# An antibody against a NinX family phage protein

A single phenylalanine sat on a strand of the site, among leucines and acidic residues. It belonged to our target, a NinX family phage protein from Paraburkholderia.

Target sequence: MYVDELKGAWLDYWVGRAEGDSNLKMPLESAPDRKYSSDAALAKPIIDRQRIYIGSICDAELGNQSIACIGETDGRHLPLSADCFCLGDTDLEAAMRCYVYRTYGPDVA

Starting antibody Fv: VH: EVQLVQSGAEVKKPGASVKVSCEASGYRFALYLINWVRQATGQGPEWMGWMTLSSGSTGYAQKFQGRVTLTGDTSISTAYMELSSLRSEDTAVYYCARAPKFVDGEQLNYFSLWGRGTLVTVSS VL: DIVMTQSPSILSASVGDRVTITCRASQTIDDRLAWYQQKPAEAPKLLIYKASNLQSGVPSRFSGSGSGTEFTLTISSLQPDDFGIYYCQQGELDSPNFGQGTKVEIK

The two are predicted to dock like this:
Amino acid sequence: MYVDELKGAWLDYWVGRAEGDSNLKMPLESAPDRKYSSDAALAKPIIDRQRIYIGSICDAELGNQSIACIGETDGRHLPLSADCFCLGDTDLEAAMRCYVYRTYGPDVA
Amino acid sequence: EVQLVQSGAEVKKPGASVKVSCEASGYRFALYLINWVRQATGQGPEWMGWMTLSSGSTGYAQKFQGRVTLTGDTSISTAYMELSSLRSEDTAVYYCARAPKFVDGEQLNYFSLWGRGTLVTVSS
Amino acid sequence: DIVMTQSPSILSASVGDRVTITCRASQTIDDRLAWYQQKPAEAPKLLIYKASNLQSGVPSRFSGSGSGTEFTLTISSLQPDDFGIYYCQQGELDSPNFGQGTKVEIK
């Protein structure tokens, strides 16, 4: 499962895995307990701790999307040499994909 | 680690074509451009064009339009530069170089990561 | 076609010197300028982007300034590792052309 394709419950699951959440279950048919990708109160501590930088893009191919990255930066610009940044329909989706990517790489089993 | 791995040196005769490869690993293709830049001995770098591995979109420098073709194969994460109708003045080191599509929300072209270069020698 | 012109072509300097290199664009490019360092037999290395932003991993003795048509790269205290050729480059997506280079060599 590619991190670029994680949405909703599956994204929340893998963020929960990265956070070490207890009693975490695959979201095959039930809603996830902690909705990291849609709940700012859950996502903000991760964003702050990991120093995730969030911006936006407008592109003819990619459309309007949020972009997030972790990397060495001056705090004002996206890192040109960053190895892990992600897109999302929302800031939280992009940020949480970026965290999962940093933790597990581009593909989660 | 992000890497751009280029194919080895080539020796060609005038009138031939050369195809240089650049294997691009460790990053998200949709967010970056692959550029091709050449440099003859004692000269400054010369930009040839860009492409996006994710979509196959390209942009070419005017001076190379019609002679250079940029292609890619996403299944093996590889970009290609083919230069046709080679002449002795095409002797140069050919670099692939990565640029983020966006800097502060603008589409700009700054070459933040470079391959090691591929020497192409054109001689009879 | 925007022409990027560097001065000087060659600059002789000693370790510890303050070094300034100038790049001029034939038309305004706002802040869309990068600086590169190239050592013999190596690819260029990005130092500065958008006129004044230091690339990650580049020593703080490097700085860039300018906008419009005139730009400078400054090395506050030249180190042995800083000898080489420096290039400016306009950052336009479809016309990212380079200046002719400035060689910084041991005096």

All structures and binding effects here came from a prediction model, with nothing measured in a laboratory. Antibody residues are marked VH or VL and numbered sequentially along each chain; unmarked residues are the target's.

## The VH loops

Step 1 was VH F102I, in CDR-H3. The starting antibody could not be placed reliably on the target, so the phenylalanine had no known partners. Predicted binding under this replacement was impaired. The placement stayed uncertain, leaving no contacts to explain why.

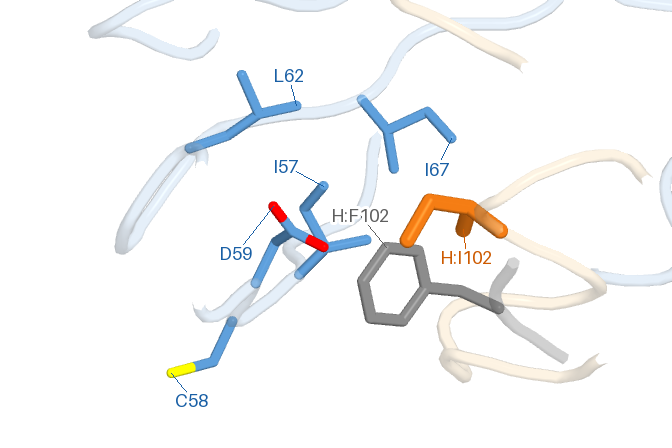
VH F102I is shown with target I57, D59 and L62, the old side chain in gray, the new in orange and target residues in blue. Here and below, any dashes link polar atoms that lie close in one sampled model; the text goes by what most predictions agree on, which may be fewer bonds.

Step 2 made VH L31W/S54F, in CDR-H1 and CDR-H2 of the starting design, again without known contacts. The pair seemed to hurt modelled binding. The two added aromatics brought no settled docking, and the cause remained unclear.

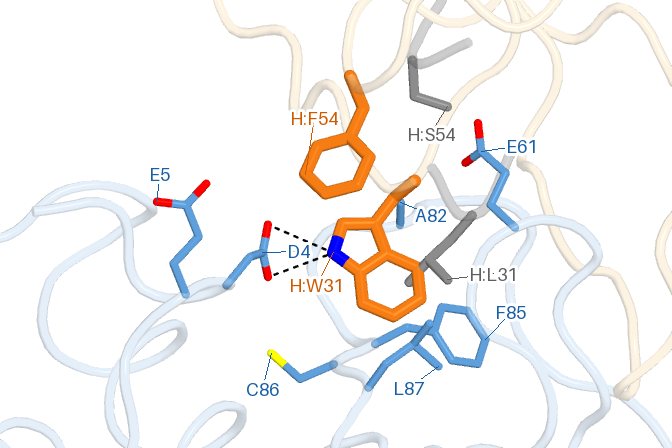
VH L31W/S54F is shown with target D4, E61, F85 and L87.

Step 3 looked at VH P100F/S112D, in CDR-H3, where the old contacts were equally unknown. The predicted call was greatly enhanced binding. A defined complex emerged, with VH F100 against L78, L80 and F85, and VH D112 against L80. An aromatic ring plausibly suited that hydrophobic patch, although removing proline might also have reshaped the loop, and the two replacements were not separated. This design became the template, the running best on which the next step was built.

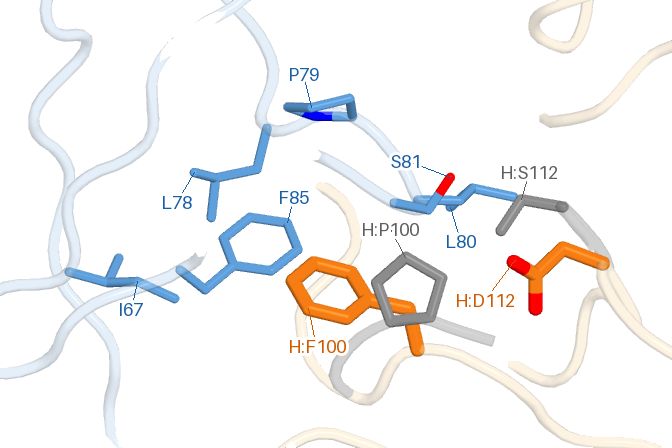
VH P100F/S112D is shown with target L78, L80 and F85.

## Around the target's L80 loop and I57 strand

Step 4 was VL Y49W/N53I. The framework tyrosine had rested on L80, while the CDR-L2 asparagine had no steady partner. What we got was an improvement in predicted binding. VL W49 still met L80, and both VL I53 and VL K50 now lay against H77. Broader coverage of this loop may have outweighed the loss of hydrogen bonds from VH T52 and VH S55 to E61. Both replacements joined the template.

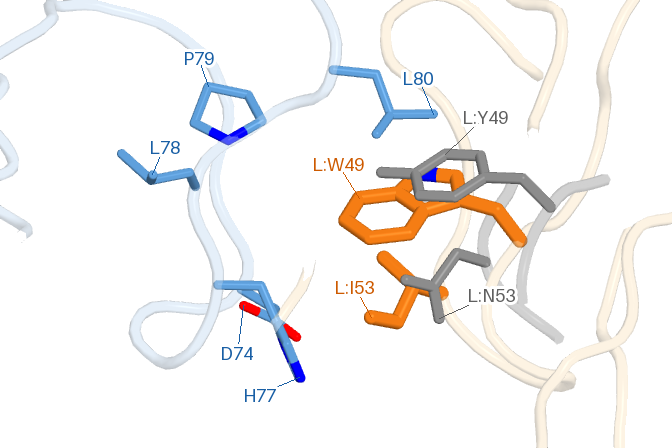
VL Y49W/N53I is shown with target H77, L78 and L80.

Step 5, VH F100V, changed the ring that touched L78, L80 and F85. Computed binding was severely impaired. Valine reached only L80, and new contacts elsewhere, including hydrogen bonds to D59 and S81, did not compensate. Hydrophobicity alone was apparently insufficient: the side chain also had to span the patch.

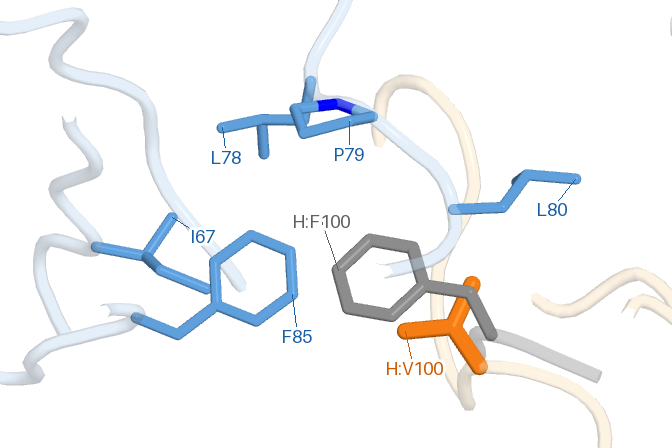
VH F100V is shown with target L78, L80 and F85.

Step 6, VH F102M, replaced a ring lying against I57, D59 and L62. This seemed to weaken predicted binding. Methionine only grazed I57 and C58, and VH A30 lost L62, although VH S55 regained E61. A flexible chain probably covered this surface less well than a flat, rigid ring.

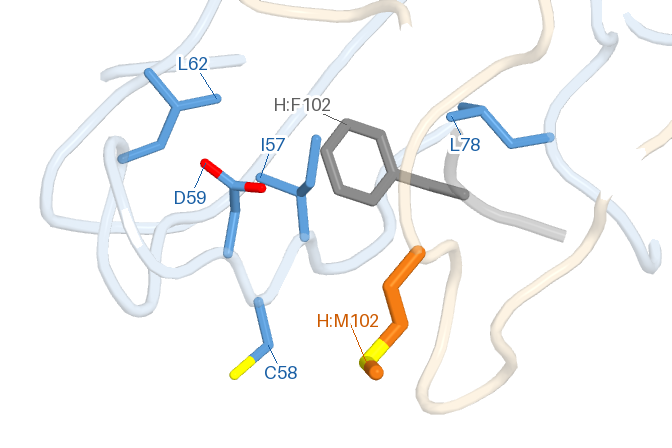
VH F102M is shown with target I57, C58, D59 and L62.

## CDR-H1

Step 7 examined VH Y32Q, at a tyrosine hydrogen-bonded to the backbone of L80. The prediction was sharply reduced binding. Glutamine touched A82 instead, and nearby contacts shifted: VH L31 gained I57 and L62, while VH A30 and VH F102 lost L62. Glutamine can also donate hydrogen bonds, so tyrosine's advantage likely lay in its reach and rigidity.

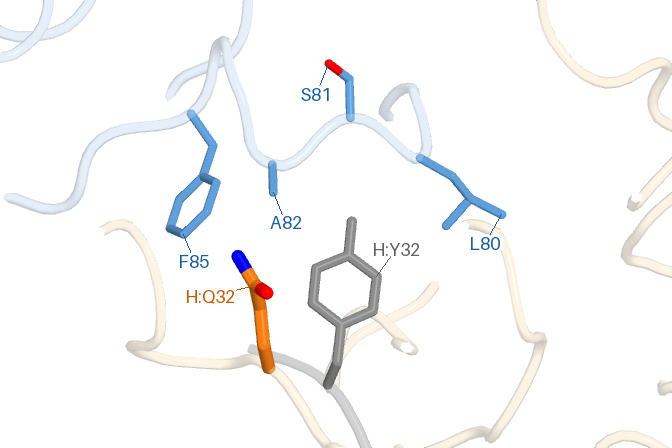
VH Y32Q is shown with target L80, S81 and A82.

Step 8 introduced VH R28K, where arginine had formed a salt bridge with D4 and a hydrogen bond to the backbone of F85. The result was a gain in modelled binding. Lysine kept both interactions and also leaned on F85 and the target's Y101. Its slimmer tip may have let the aliphatic stem settle against those rings without sacrificing the charge. VH K28 entered the template.

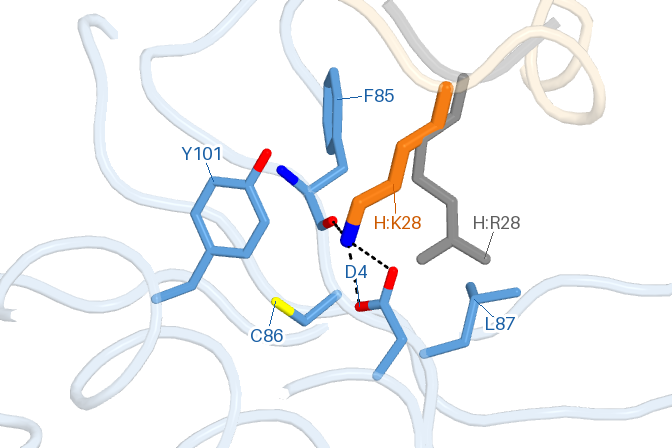
VH R28K is shown with target D4, F85 and Y101.

## CDR-H3 and CDR-L2

Step 9, VH G105S, changed a CDR-H3 glycine that had no lasting contact with the target. Predicted binding was essentially preserved. Serine found no partner either, suggesting room for a small side chain but nothing for it to do. The template kept glycine.

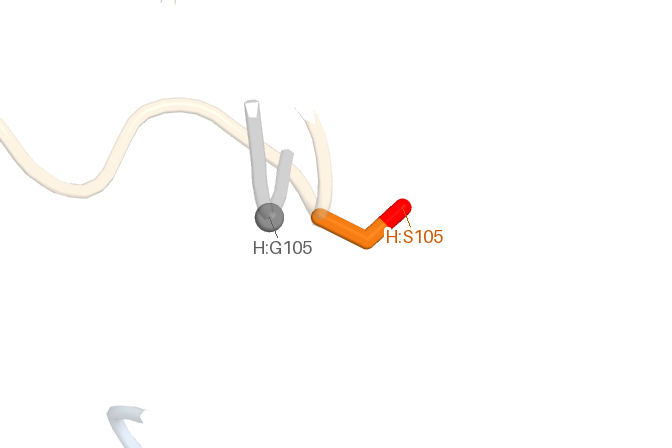
VH G105S is shown, with no target residue near enough to draw.

Step 10, VL I53L, exchanged the isoleucine on H77 for its isomer. That seemed not to matter for computed binding. Leucine met H77 too, so this contact probably tolerated either branching pattern. The template kept isoleucine.

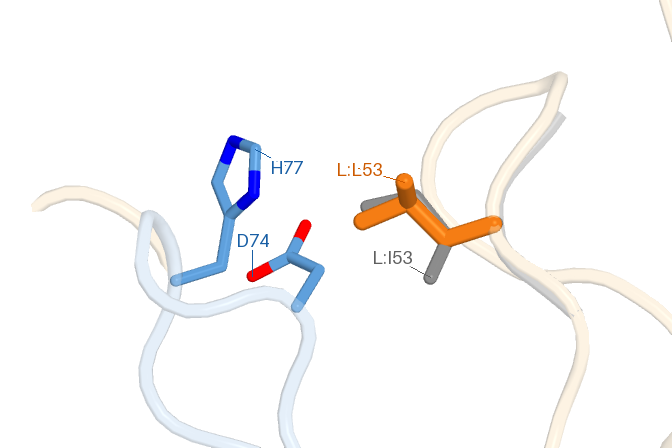
VL I53L is shown with target D74 and H77.

## The charged and aromatic contacts

Step 11 looked at VH K28L/F102L. The lysine had engaged target D4, F85 and Y101, and the phenylalanine I57, D59 and L62. The predicted call was much weaker binding. VH L28 touched only L87, while VH L102 kept I57 and D59 but missed L62. Losing the salt bridge and backbone hydrogen bond probably hurt, as might losing the ring, but this step could not apportion the cost.

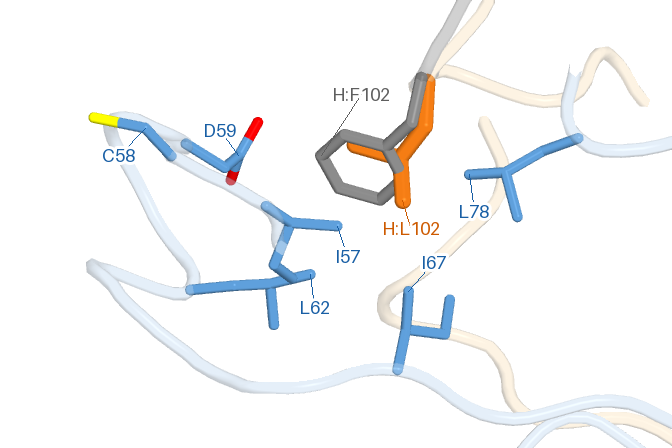
VH F102L is shown with target I57, D59 and L62.

Step 12 introduced VH K101L/VL W49Y. The lysine had formed salt bridges with D59 and E61, and the tryptophan had covered L80. What followed was a decline in predicted binding. VH L101 had no stable partner; VL Y49 still met L80, but VL K50 left H77. Leucine could not pair with the two acids, a likely cost, though the smaller VL ring may have contributed.

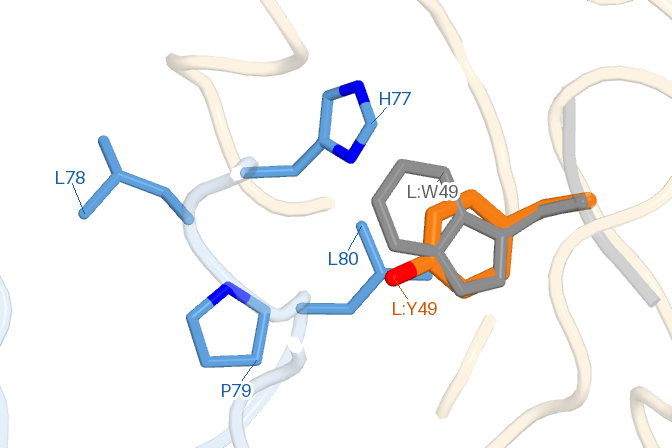
VL W49Y is shown with target H77, L78 and L80.

Step 13, VH K28N/VL I53N, changed the lysine at target D4, F85 and Y101 together with the isoleucine at H77. Modelled binding under the pair was impaired. VH N28 made no consistent contact, and VL N53 merely brushed D74 and H77, although VL W49 picked up H77. Asparagine was plausibly too short and lacked the charge for the first position, and was too polar for the second.

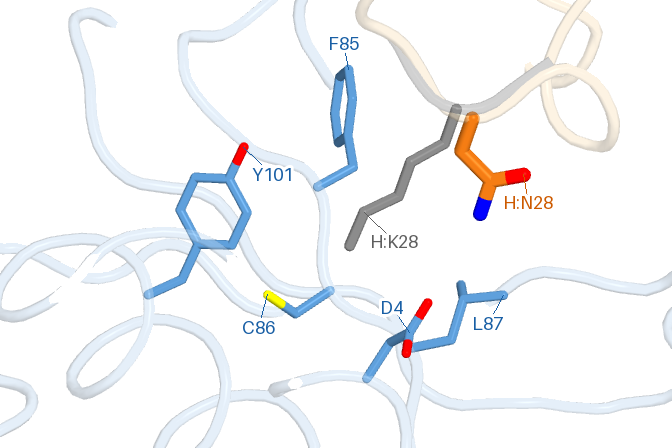
VH K28N is shown with target D4, F85 and Y101.

Step 14 was VH R98K/F102W. The arginine had skimmed L80 and S81, and the phenylalanine had rested on I57, D59 and L62. Together the replacements seemed to hurt predicted binding badly. VH K98 just reached L80, while VH W102 met I57, C58 and D59, hydrogen-bonding to D59 but missing L62. Elsewhere, VH Y32 lost its bond to the L80 backbone, and VL S56 its bond to E72. Either replacement might have shifted the docking enough to cost more than the new hydrogen bond earned.

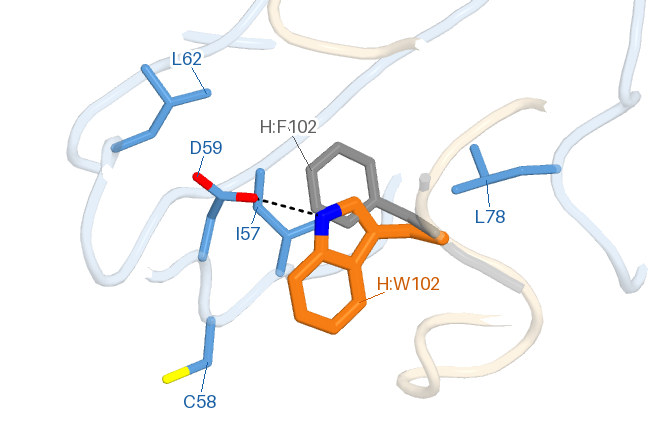
VH F102W is shown with target I57, C58, D59 and L62.

Step 15 examined VH F102L/D112E, changing that same ring on I57, D59 and L62 along with the aspartate on L80. The prediction was reduced binding. VH E112 still touched L80, while VH L102 traded L62 for C58. Methionine, tryptophan and leucine had now all missed L62, which suggested a shared weakness, although a cost from the longer glutamate could not be excluded.

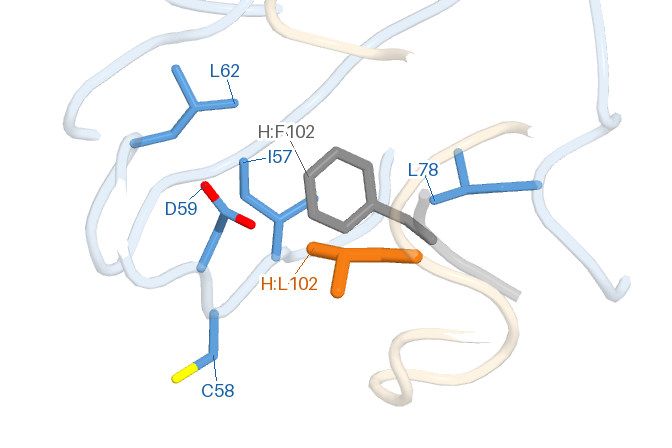
VH F102L is shown with target I57, C58, D59 and L62.

Step 16 introduced VH S57K/K101L. The CDR-H2 serine had no regular partner, and the lysine had bridged D59 and E61. What we got was a drop in computed binding. Neither new side chain held onto the target. The lost salt bridges were again a likely cause, and a positive charge placed on another loop did not restore them.

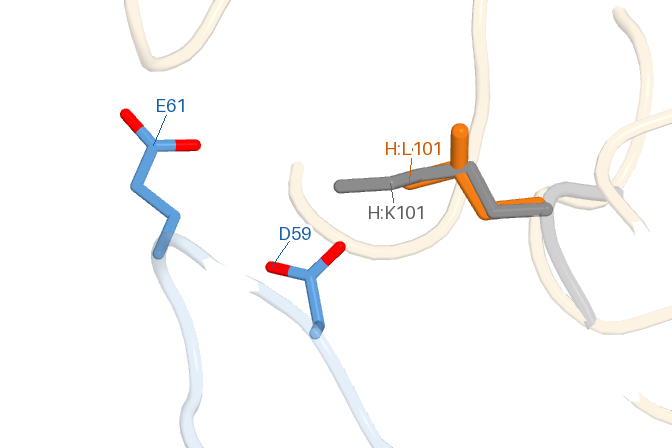
VH K101L is shown with target D59 and E61.

Step 17, VH Y32N/F100L, changed the tyrosine bonded to the L80 backbone and the ring spanning L78, L80 and F85. Predicted binding was heavily impaired. The antibody could no longer be placed with confidence, so there were no new contacts to read. The result fitted the earlier losses from shortening either aromatic alone.

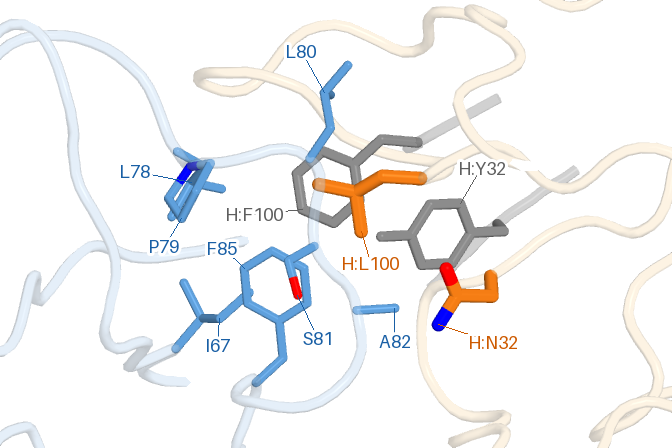
VH Y32N/F100L is shown with target L78, L80, A82 and F85.

## The whole interface

The best design was the template from step 8, carrying VH R28K/P100F/S112D and VL Y49W/N53I. It was predicted to bind far better than the start, with a confidently modelled interface.

Final sequence: VH: EVQLVQSGAEVKKPGASVKVSCEASGYKFALYLINWVRQATGQGPEWMGWMTLSSGSTGYAQKFQGRVTLTGDTSISTAYMELSSLRSEDTAVYYCARAFKFVDGEQLNYFDLWGRGTLVTVSS VL: DIVMTQSPSILSASVGDRVTITCRASQTIDDRLAWYQQKPAEAPKLLIWKASILQSGVPSRFSGSGSGTEFTLTISSLQPDDFGIYYCQQGELDSPNFGQGTKVEIK

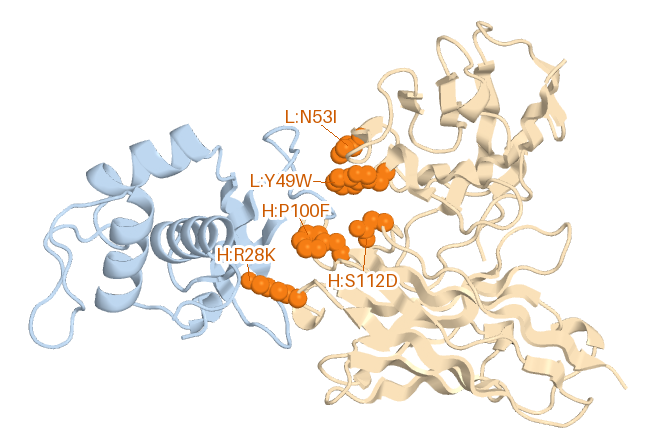
The final complex is shown with the target in pale blue, the antibody in pale orange and the side chains changed from the start as orange spheres.

What did this target want? The predictions favored three aromatics, each supported by single replacements: VH F100 across L78, L80 and F85; VH Y32 reaching the L80 backbone; and VH F102 against I57, D59 and L62.

They also favored positive charges that could reach the target's acids. Lysine did better than arginine at VH 28, opposite D4, and VH K101 appeared useful at D59 and E61, though it was only ever changed in pairs. VL W49 on L80 and VL I53 on H77 were favored together, with leucine serving about as well at VL 53.

The predictions argued against shrinking the three VH aromatics, or trading the lysines at VH 28 and VH 101 for neutral side chains. They also cautioned against counting a new contact as progress when established ones were lost elsewhere.